Nanobody variants against an SMI1/KNR4 family protein

The target is a bacterial SMI1/KNR4 family protein: MEQLLTKTEMPEWFSYPREFLRIVEQNLLNFDPWIILEGERLRVRFGGLKKRYPNRNIIPFACREDNDDVACWDKNSRHQVIIIHDFASEGYEYVGKFDSFWDWLRTALEATIEYNE

The starting nanobody, numbered sequentially along its chain: QVQLVESGGALVQPGGSLRLSCAASGFTFRIYPMRWYRQAPGKEREWVAYIAYGGGDTSYEDSVKGRFTISRDDARNTVYLQMNSLKPEDTAVYYCAKVLSYIPDDPYASWGQGTQVTVSS

Co-folded model of the target and the binder:
């Protein structure tokens, strides 16, 4: 199973940001409580989000190990990251936003430090 | 354990302003949305304002839109409620809460002790 979504698996509008691919290439995959989604977990989450939120066009890339938050790219704001609290009732799932992948990563690293203190 | 300590409540005249603060500890504040609720005597608790985490959006109950502003400072683990153009109907105990989502009646919310706001002439 491929680590990330393949070109045939991704929607036409989406390509992985270069900065994300660099983080994955360096094996920087665990930012407890955040973890980068890979392989089967990525595909199960992607499929589930499409079923639960059919009016959203989002690609998940990380999830929380301590709750149902999922970090996603959004078709309508491709440079931004949005946070979806998965399994929330439709219309109530949006819980966070970051202006870039780097802003998300900065917060994830700070949270890792605070979470493990 | 989760601790939330509200402060800044006072007696003010109609049309006045107050800024409430909520100091948070015992959890990773920067990755949780936060909410203000209020409860007037003899009434059910009602939501007031919501803030997503990150640079996330805010949301307000209709009766406070345009008058109240929620904000957060992740470095200080603090959420704020700026209340302008206060009315007697804003009189209530105000609570901040750690929540999991945008759902107003979140059964997993953790609550502070509250701070009393009284608006009267």

All structures and binding outcomes here are computed, and none is measured.

Trial 1 makes D57Y in CDR2. Binder D57 rests against target Y94 and forms a salt bridge with target K97. The change sharply decreases the binder's predicted affinity. The variant cannot be placed on the target with confidence, so its contacts are unknown. A neutral tyrosine cannot form the salt bridge, which may account for part of the loss. The starting design remains the current lead.

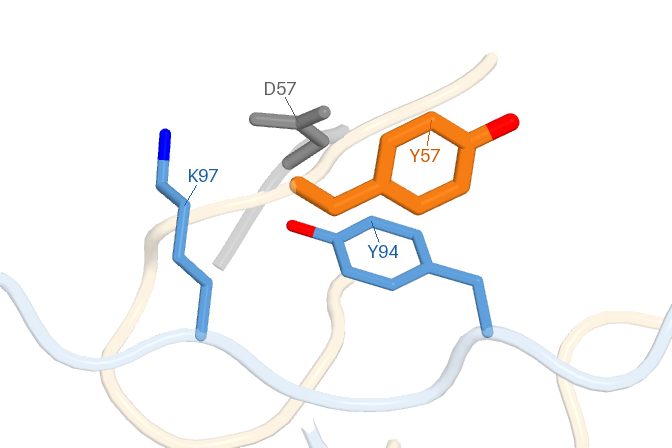
D57Y laid onto the earlier design's pose, with the old side chain in gray, the new one in orange and target Y94 and K97 in blue. Each close-up shows one of several predicted models, with close polar atoms joined by dashes; a bond that most other predictions lack is treated as absent in the text.

Trial 2 makes G55I in CDR2, where the glycine shares a backbone hydrogen bond with target K97. The variant is predicted to bind far tighter than the current lead, and G55I is carried forward. I55 keeps the bond and lays its side chain against target K97 and F98, probably covering surface that glycine leaves bare. Elsewhere, binder Y50 gains a hydrogen bond to the backbone of target Y94, binder A52 meets that same tyrosine, and binder L100 gains a backbone hydrogen bond to target H85.

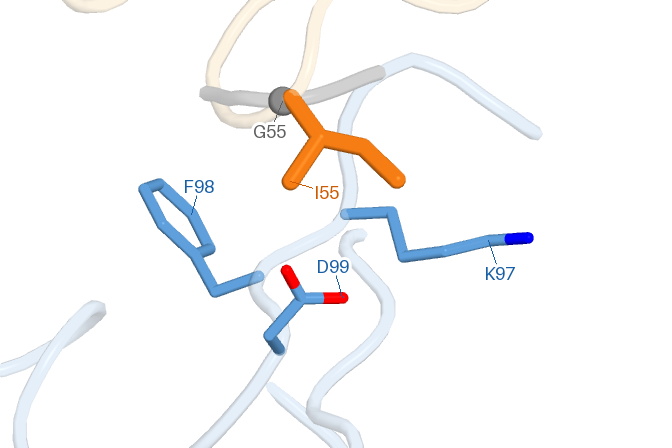
G55I beside target K97, F98 and D99.

Trial 3 makes R30K in CDR1. The arginine lies along target helix residues T107, E110 and E114, forming a salt bridge with the last. After R30K, the binder is expected to show about the same affinity as the current lead, and the edit is not kept. K30 touches target T107 and E110 and pairs its charge with both glutamates. Either long, positive side chain seems to suit this acidic patch.

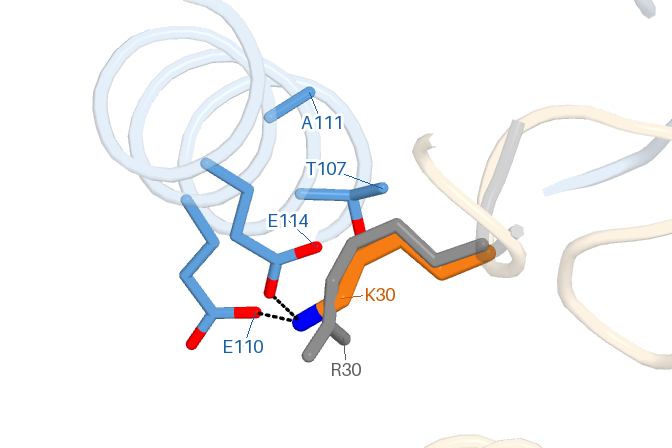
R30K with target T107, E110, A111 and E114.

Trial 4 makes Y53D in CDR2. The tyrosine sits among target I83, V95 and F98, hydrogen-bonds to target D69, and pairs its backbone with those of target V95 and K97. According to the prediction, Y53D makes the binder far worse at holding the target. No reliable bound arrangement emerges. Aspartate would put a negative charge among nonpolar side chains and near target D69, likely a poor exchange for an aromatic ring.

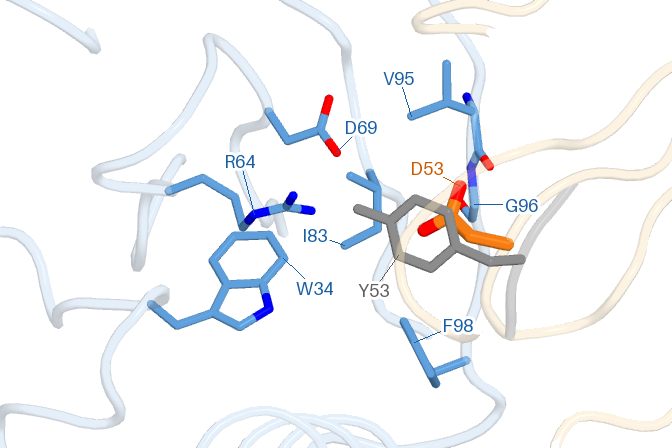
Y53D laid onto the earlier design's pose, among target D69, I83, V95 and F98.

Trial 5 makes R30Q/G54A. Binder R30 contacts target T107, E110 and E114, while binder G54 only grazes target K97 and F98. In the model, the variant behaves as a severely compromised binder. Q30 retains only target T107 and has no salt bridge. A54 presses against target F98, and binder A52 leaves target Y94. Lost charge pairing, crowding at position 54, or both could be responsible, and this trial cannot separate them.

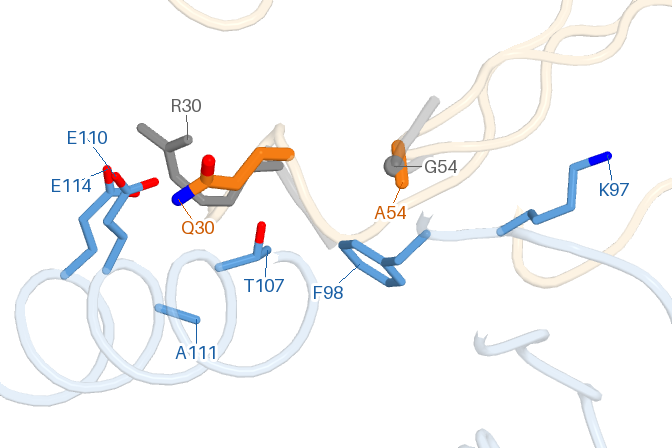
R30Q/G54A with target K97, F98, T107, E110 and E114.

Trial 6 makes Y50F/S101I. Binder Y50 in CDR2 hydrogen-bonds to the backbone of target Y94, and binder S101 in CDR3 touches target H85. Together the changes decrease predicted affinity. F50 lies against target Y94 but has no hydroxyl to bond with, and I101 makes no lasting contact. Target Y92 also loses its backbone bond to binder Y102 and its contact with binder I103. CDR3 appears to be unsettled, though neither edit can be blamed alone from this pair.

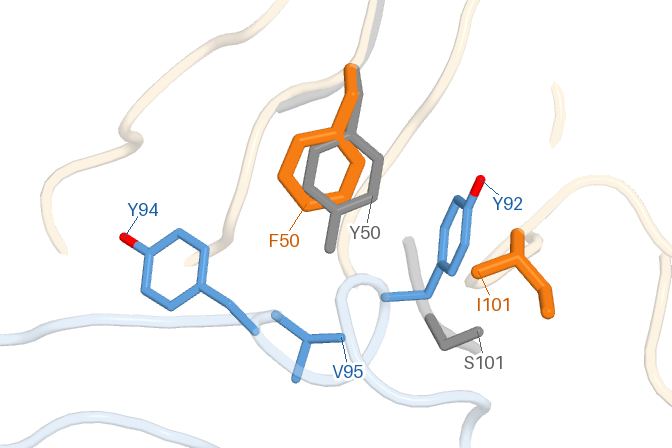
Y50F/S101I with the old binder laid onto the new pose, near target Y92, Y94 and V95.

Trial 7 makes S101I alone, replacing the small serine next to target H85. Against the current lead, the variant is predicted to bind far more weakly. I101 touches target H85, but the backbone bond between binder Y102 and target Y92 is again missing. A bulky, branched side chain may push the neighbouring backbone out of position. Since this edit fares worse alone than with Y50F, it could explain the loss in trial 6.

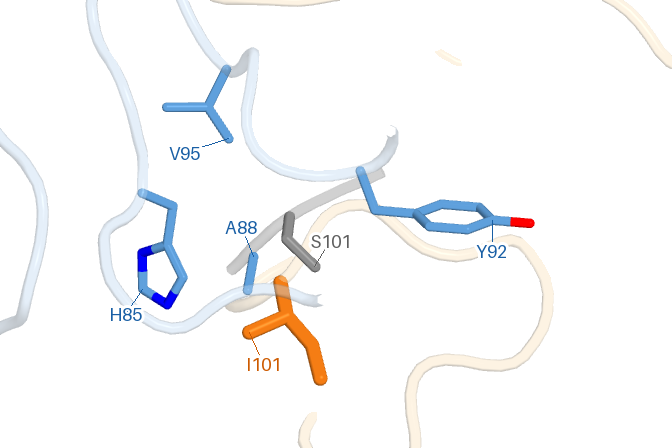
S101I with target H85, A88, Y92 and V95.

Trial 8 makes S101F, at the same serine beside target H85. After S101F, the binder shows a loss in computed affinity relative to the current lead. F101 still contacts target H85, but binder L100 loses its backbone hydrogen bond to that histidine, and binder P104 parts from target Y92. Extra bulk here seems to cost neighbouring contacts. Shape probably matters too, since phenylalanine does less harm than the smaller isoleucine.

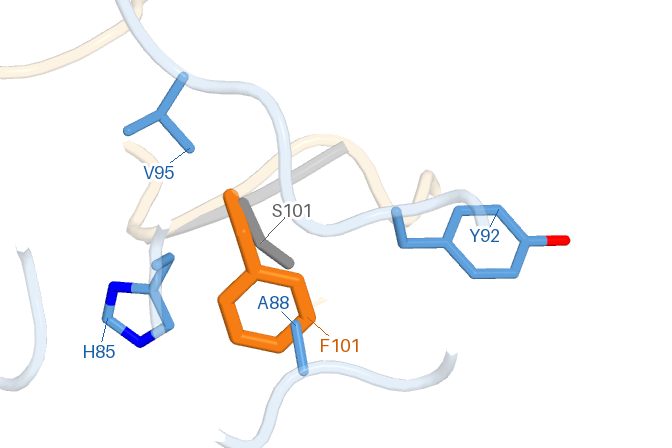
S101F with target H85, A88, Y92 and V95.

Trial 9 makes Y102I in CDR3. Binder Y102 leans on target Y92, and their backbones share a hydrogen bond. The prediction is that Y102I makes the binder worse at holding the target. I102 still touches target Y92, but the backbone bond is gone, as is the one from binder L100 to target H85. Isoleucine branches close to the main chain and may disfavor the loop shape these bonds need.

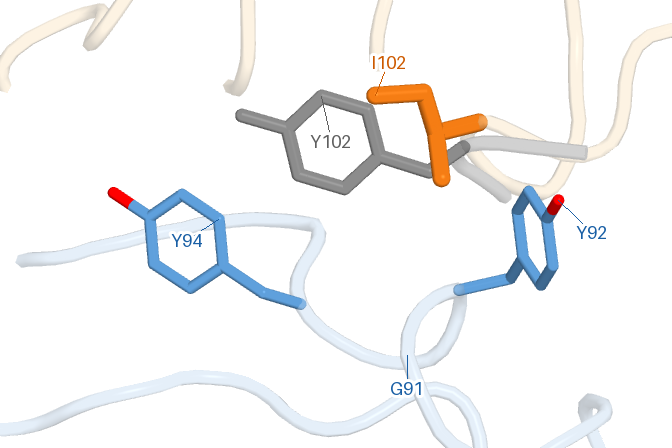
Y102I with target G91, Y92 and Y94.

Trial 10 makes T28V/Y102G. Binder T28 in CDR1 touches target A111, and binder Y102 both rests on target Y92 and bonds to its backbone. The variant behaves as an improved binder in the model, so the current lead now carries T28V/G55I/Y102G. V28 reaches target A111, E114 and Y115, while G102 gives up the side-chain contact but keeps the backbone bond. Exchanging threonine's hydroxyl for a methyl may suit the helix surface, and glycine may let CDR3 settle more easily. Neither edit is tested alone, so the credit belongs to the pair.

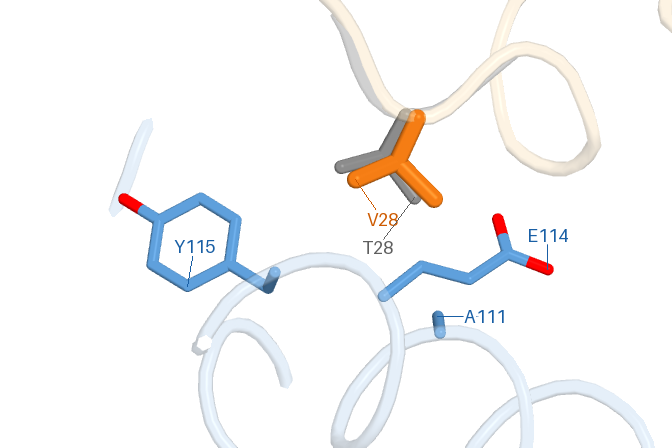
T28V beside target A111, E114 and Y115.

Trial 11 makes G54M in CDR2, where the glycine just brushes target K97 and F98. The change greatly decreases modelled affinity for the target. M54 lies against target F98 and binder I103 picks up target A88, but binder R30 no longer rests on target E110 and E114, and binder I31 leaves target P33. Making room for a side chain at position 54 may lever CDR1 away from its contacts.

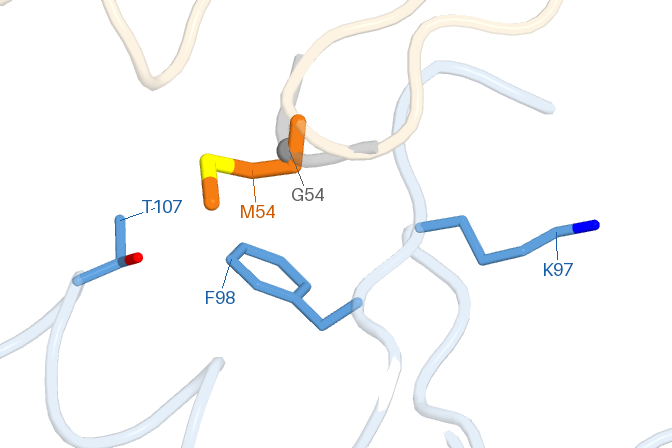
G54M with target K97, F98 and T107.

Trial 12 makes I55H. In the current lead, the isoleucine contacts target K97, F98 and D99, with a backbone bond to the lysine. The variant and the current lead are predicted to bind about equally, and I55 stays. H55 keeps the backbone bond but otherwise touches only target D99, while binder D57 gains a backbone hydrogen bond to target Y94. The position seems to benefit from a side chain that reaches the target, without requiring a purely nonpolar one.

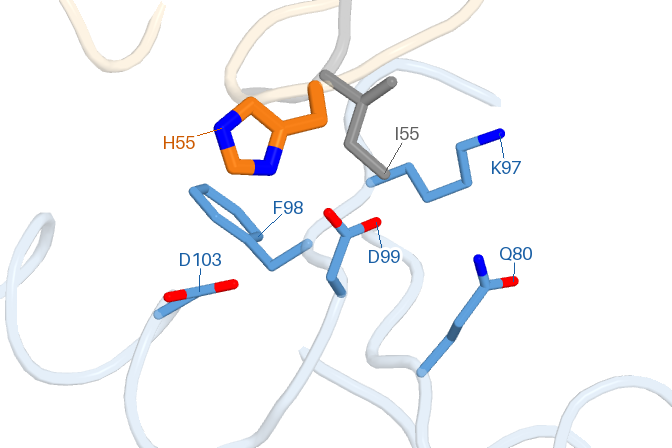
I55H with target Q80, K97, F98, D99 and D103.

Trial 13 makes Y53W/G54S. Binder Y53 nestles against target I83, V95, G96 and F98 and hydrogen-bonds to target D69 and the strand backbone. Binder G54 has only glancing contact with target K97 and F98. After these edits, the binder is expected to show a large loss in affinity. The model finds no dependable placement for it. Tryptophan is larger than tyrosine and lacks its hydroxyl, and serine adds bulk next door, so either could spoil the fit.

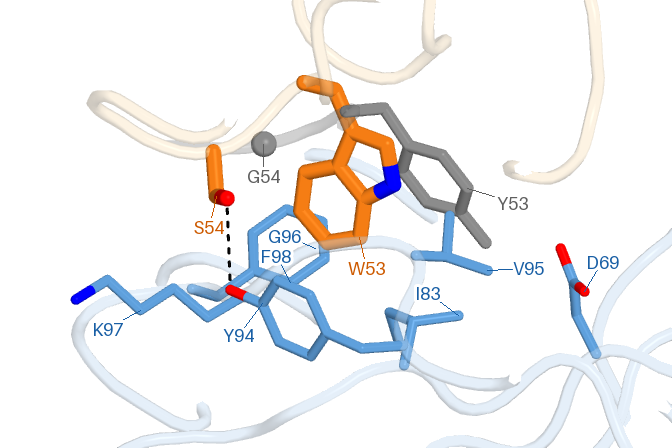
Y53W/G54S with target D69, I83, V95, G96, K97 and F98.

Trial 14 makes G54F, at the glycine that skims target K97 and F98. According to the prediction, G54F leaves the binder much worse at holding the target. F54 contacts target F98 and D103, but binder R30 no longer lies against target E114, and binder I31 loses target P33. This echoes G54M and suggests that new contact at position 54 comes at the expense of CDR1.

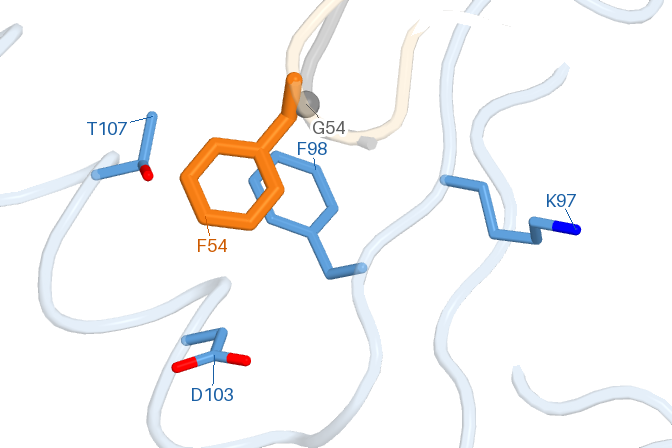
G54F with target K97, F98, D103 and T107.

Trial 15 makes Y32S/A52Y. Binder Y32 in CDR1 hydrogen-bonds to target R64, and binder A52 in CDR2 sits against target Y94 and V95. The modelled variant behaves as a badly compromised binder, and its pose shifts. S32 has no stable contact, while Y52 reaches target I83 and F98, which binder Y53 touches in the current lead. Binder I31 loses target P33, binder Y50 its bond to target Y94, and binder Y53 its contact with target G96. The new ring may compete for space, although the lost bond to target R64 could also matter.

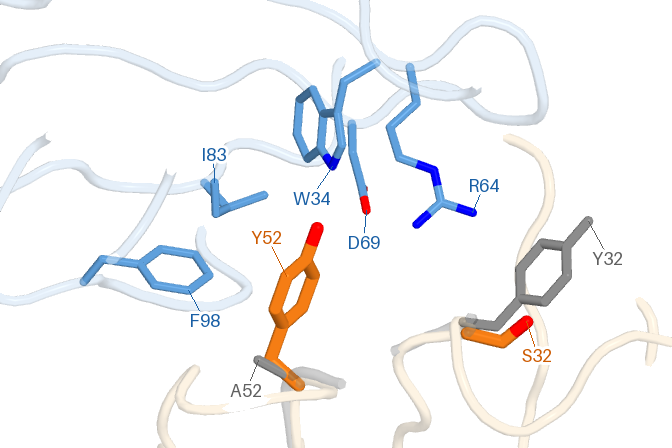
Y32S/A52Y with the old binder laid onto the new pose, near target W34, R64, D69, I83 and F98.

Trial 16 makes D57Y again, now on a lead in which the aspartate touches and hydrogen-bonds to target Y94 and forms a salt bridge with target K97. The change decreases predicted affinity, though less steeply than in trial 1. Y57 rests on target Y94 with neither polar interaction. Binder A52 also loses target Y94, and binder Y53 loses target G96. Aromatic contact apparently does not repay the lost charge pairing.

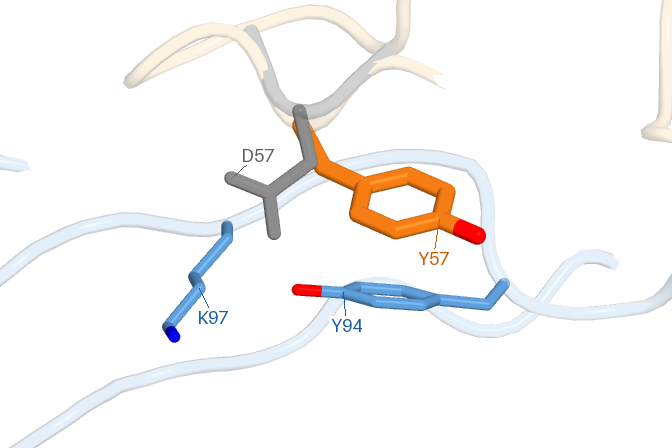
D57Y beside target Y94 and K97.

Trial 17 makes G54D, replacing the glycine that lightly meets target K97 and F98. Compared with the current lead, the variant is predicted to bind far more weakly. It has no trustworthy pose, so contacts cannot explain the result. The nearby positive charge of target K97 does not seem to rescue an acidic side chain. As with the other replacements here, the likely problem is too little room or a backbone shape that favors glycine.

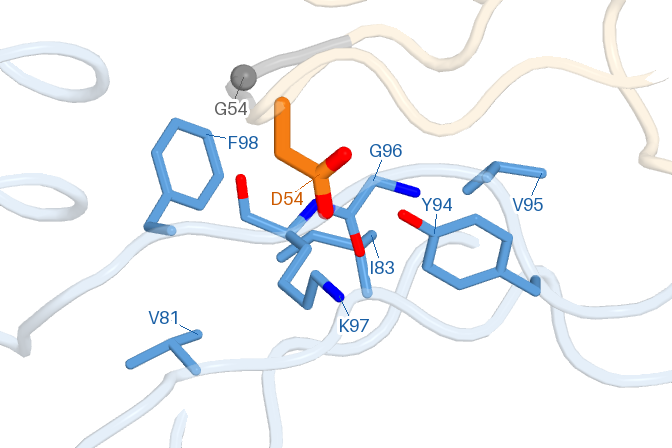
G54D laid onto the earlier design's pose, near target I83, V95, G96, K97 and F98.

The best design overall is T28V/G55I/Y102G from trial 10. Its interface is modelled with confidence, and it is predicted to bind far better than the start.

Its sequence: QVQLVESGGALVQPGGSLRLSCAASGFVFRIYPMRWYRQAPGKEREWVAYIAYGIGDTSYEDSVKGRFTISRDDARNTVYLQMNSLKPEDTAVYYCAKVLSGIPDDPYASWGQGTQVTVSS

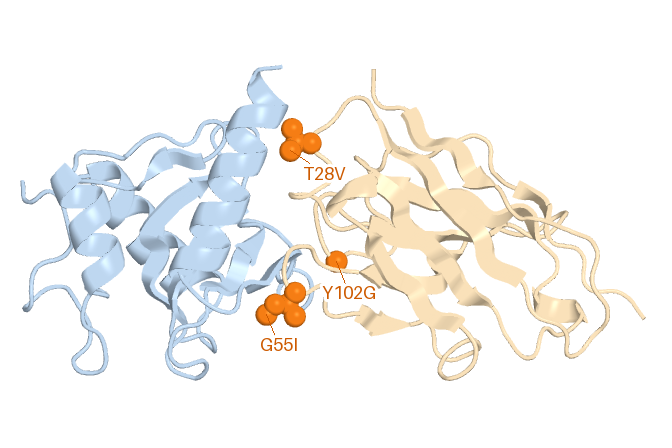
The whole final complex, with the target in pale blue, the binder in pale orange and the side chains that differ from the start as orange spheres.

The predictions favor a binder whose CDR2 lies closely along target residues Y94 to D99. Binder Y53 appears central, with its ring against target I83, V95 and F98, a hydrogen bond to target D69 and its backbone paired with the target strand. Binder position 54 is best left as glycine, since every variant with a side chain there fares far worse. Position 55 favors a substantial side chain, with isoleucine and histidine about equal, and position 57 favors aspartate over tyrosine opposite target K97. Binder Y50 and the small A52 support this stretch at target Y94, though neither is varied alone.

In CDR1, the predictions favor arginine or lysine at position 30, facing target E110 and E114. The best design also sets binder V28 against that helix, with binder I31 and Y32 holding target R64. In CDR3, backbone hydrogen bonds to target H85 and Y92 seem to matter more than side-chain bulk. Serine suits binder position 101, and glycine serves at 102 when paired with V28. The changes to avoid are bulk at binder position 101, isoleucine at 102, aspartate at 53, and larger side chains that gain a local contact while displacing their neighbours from the target.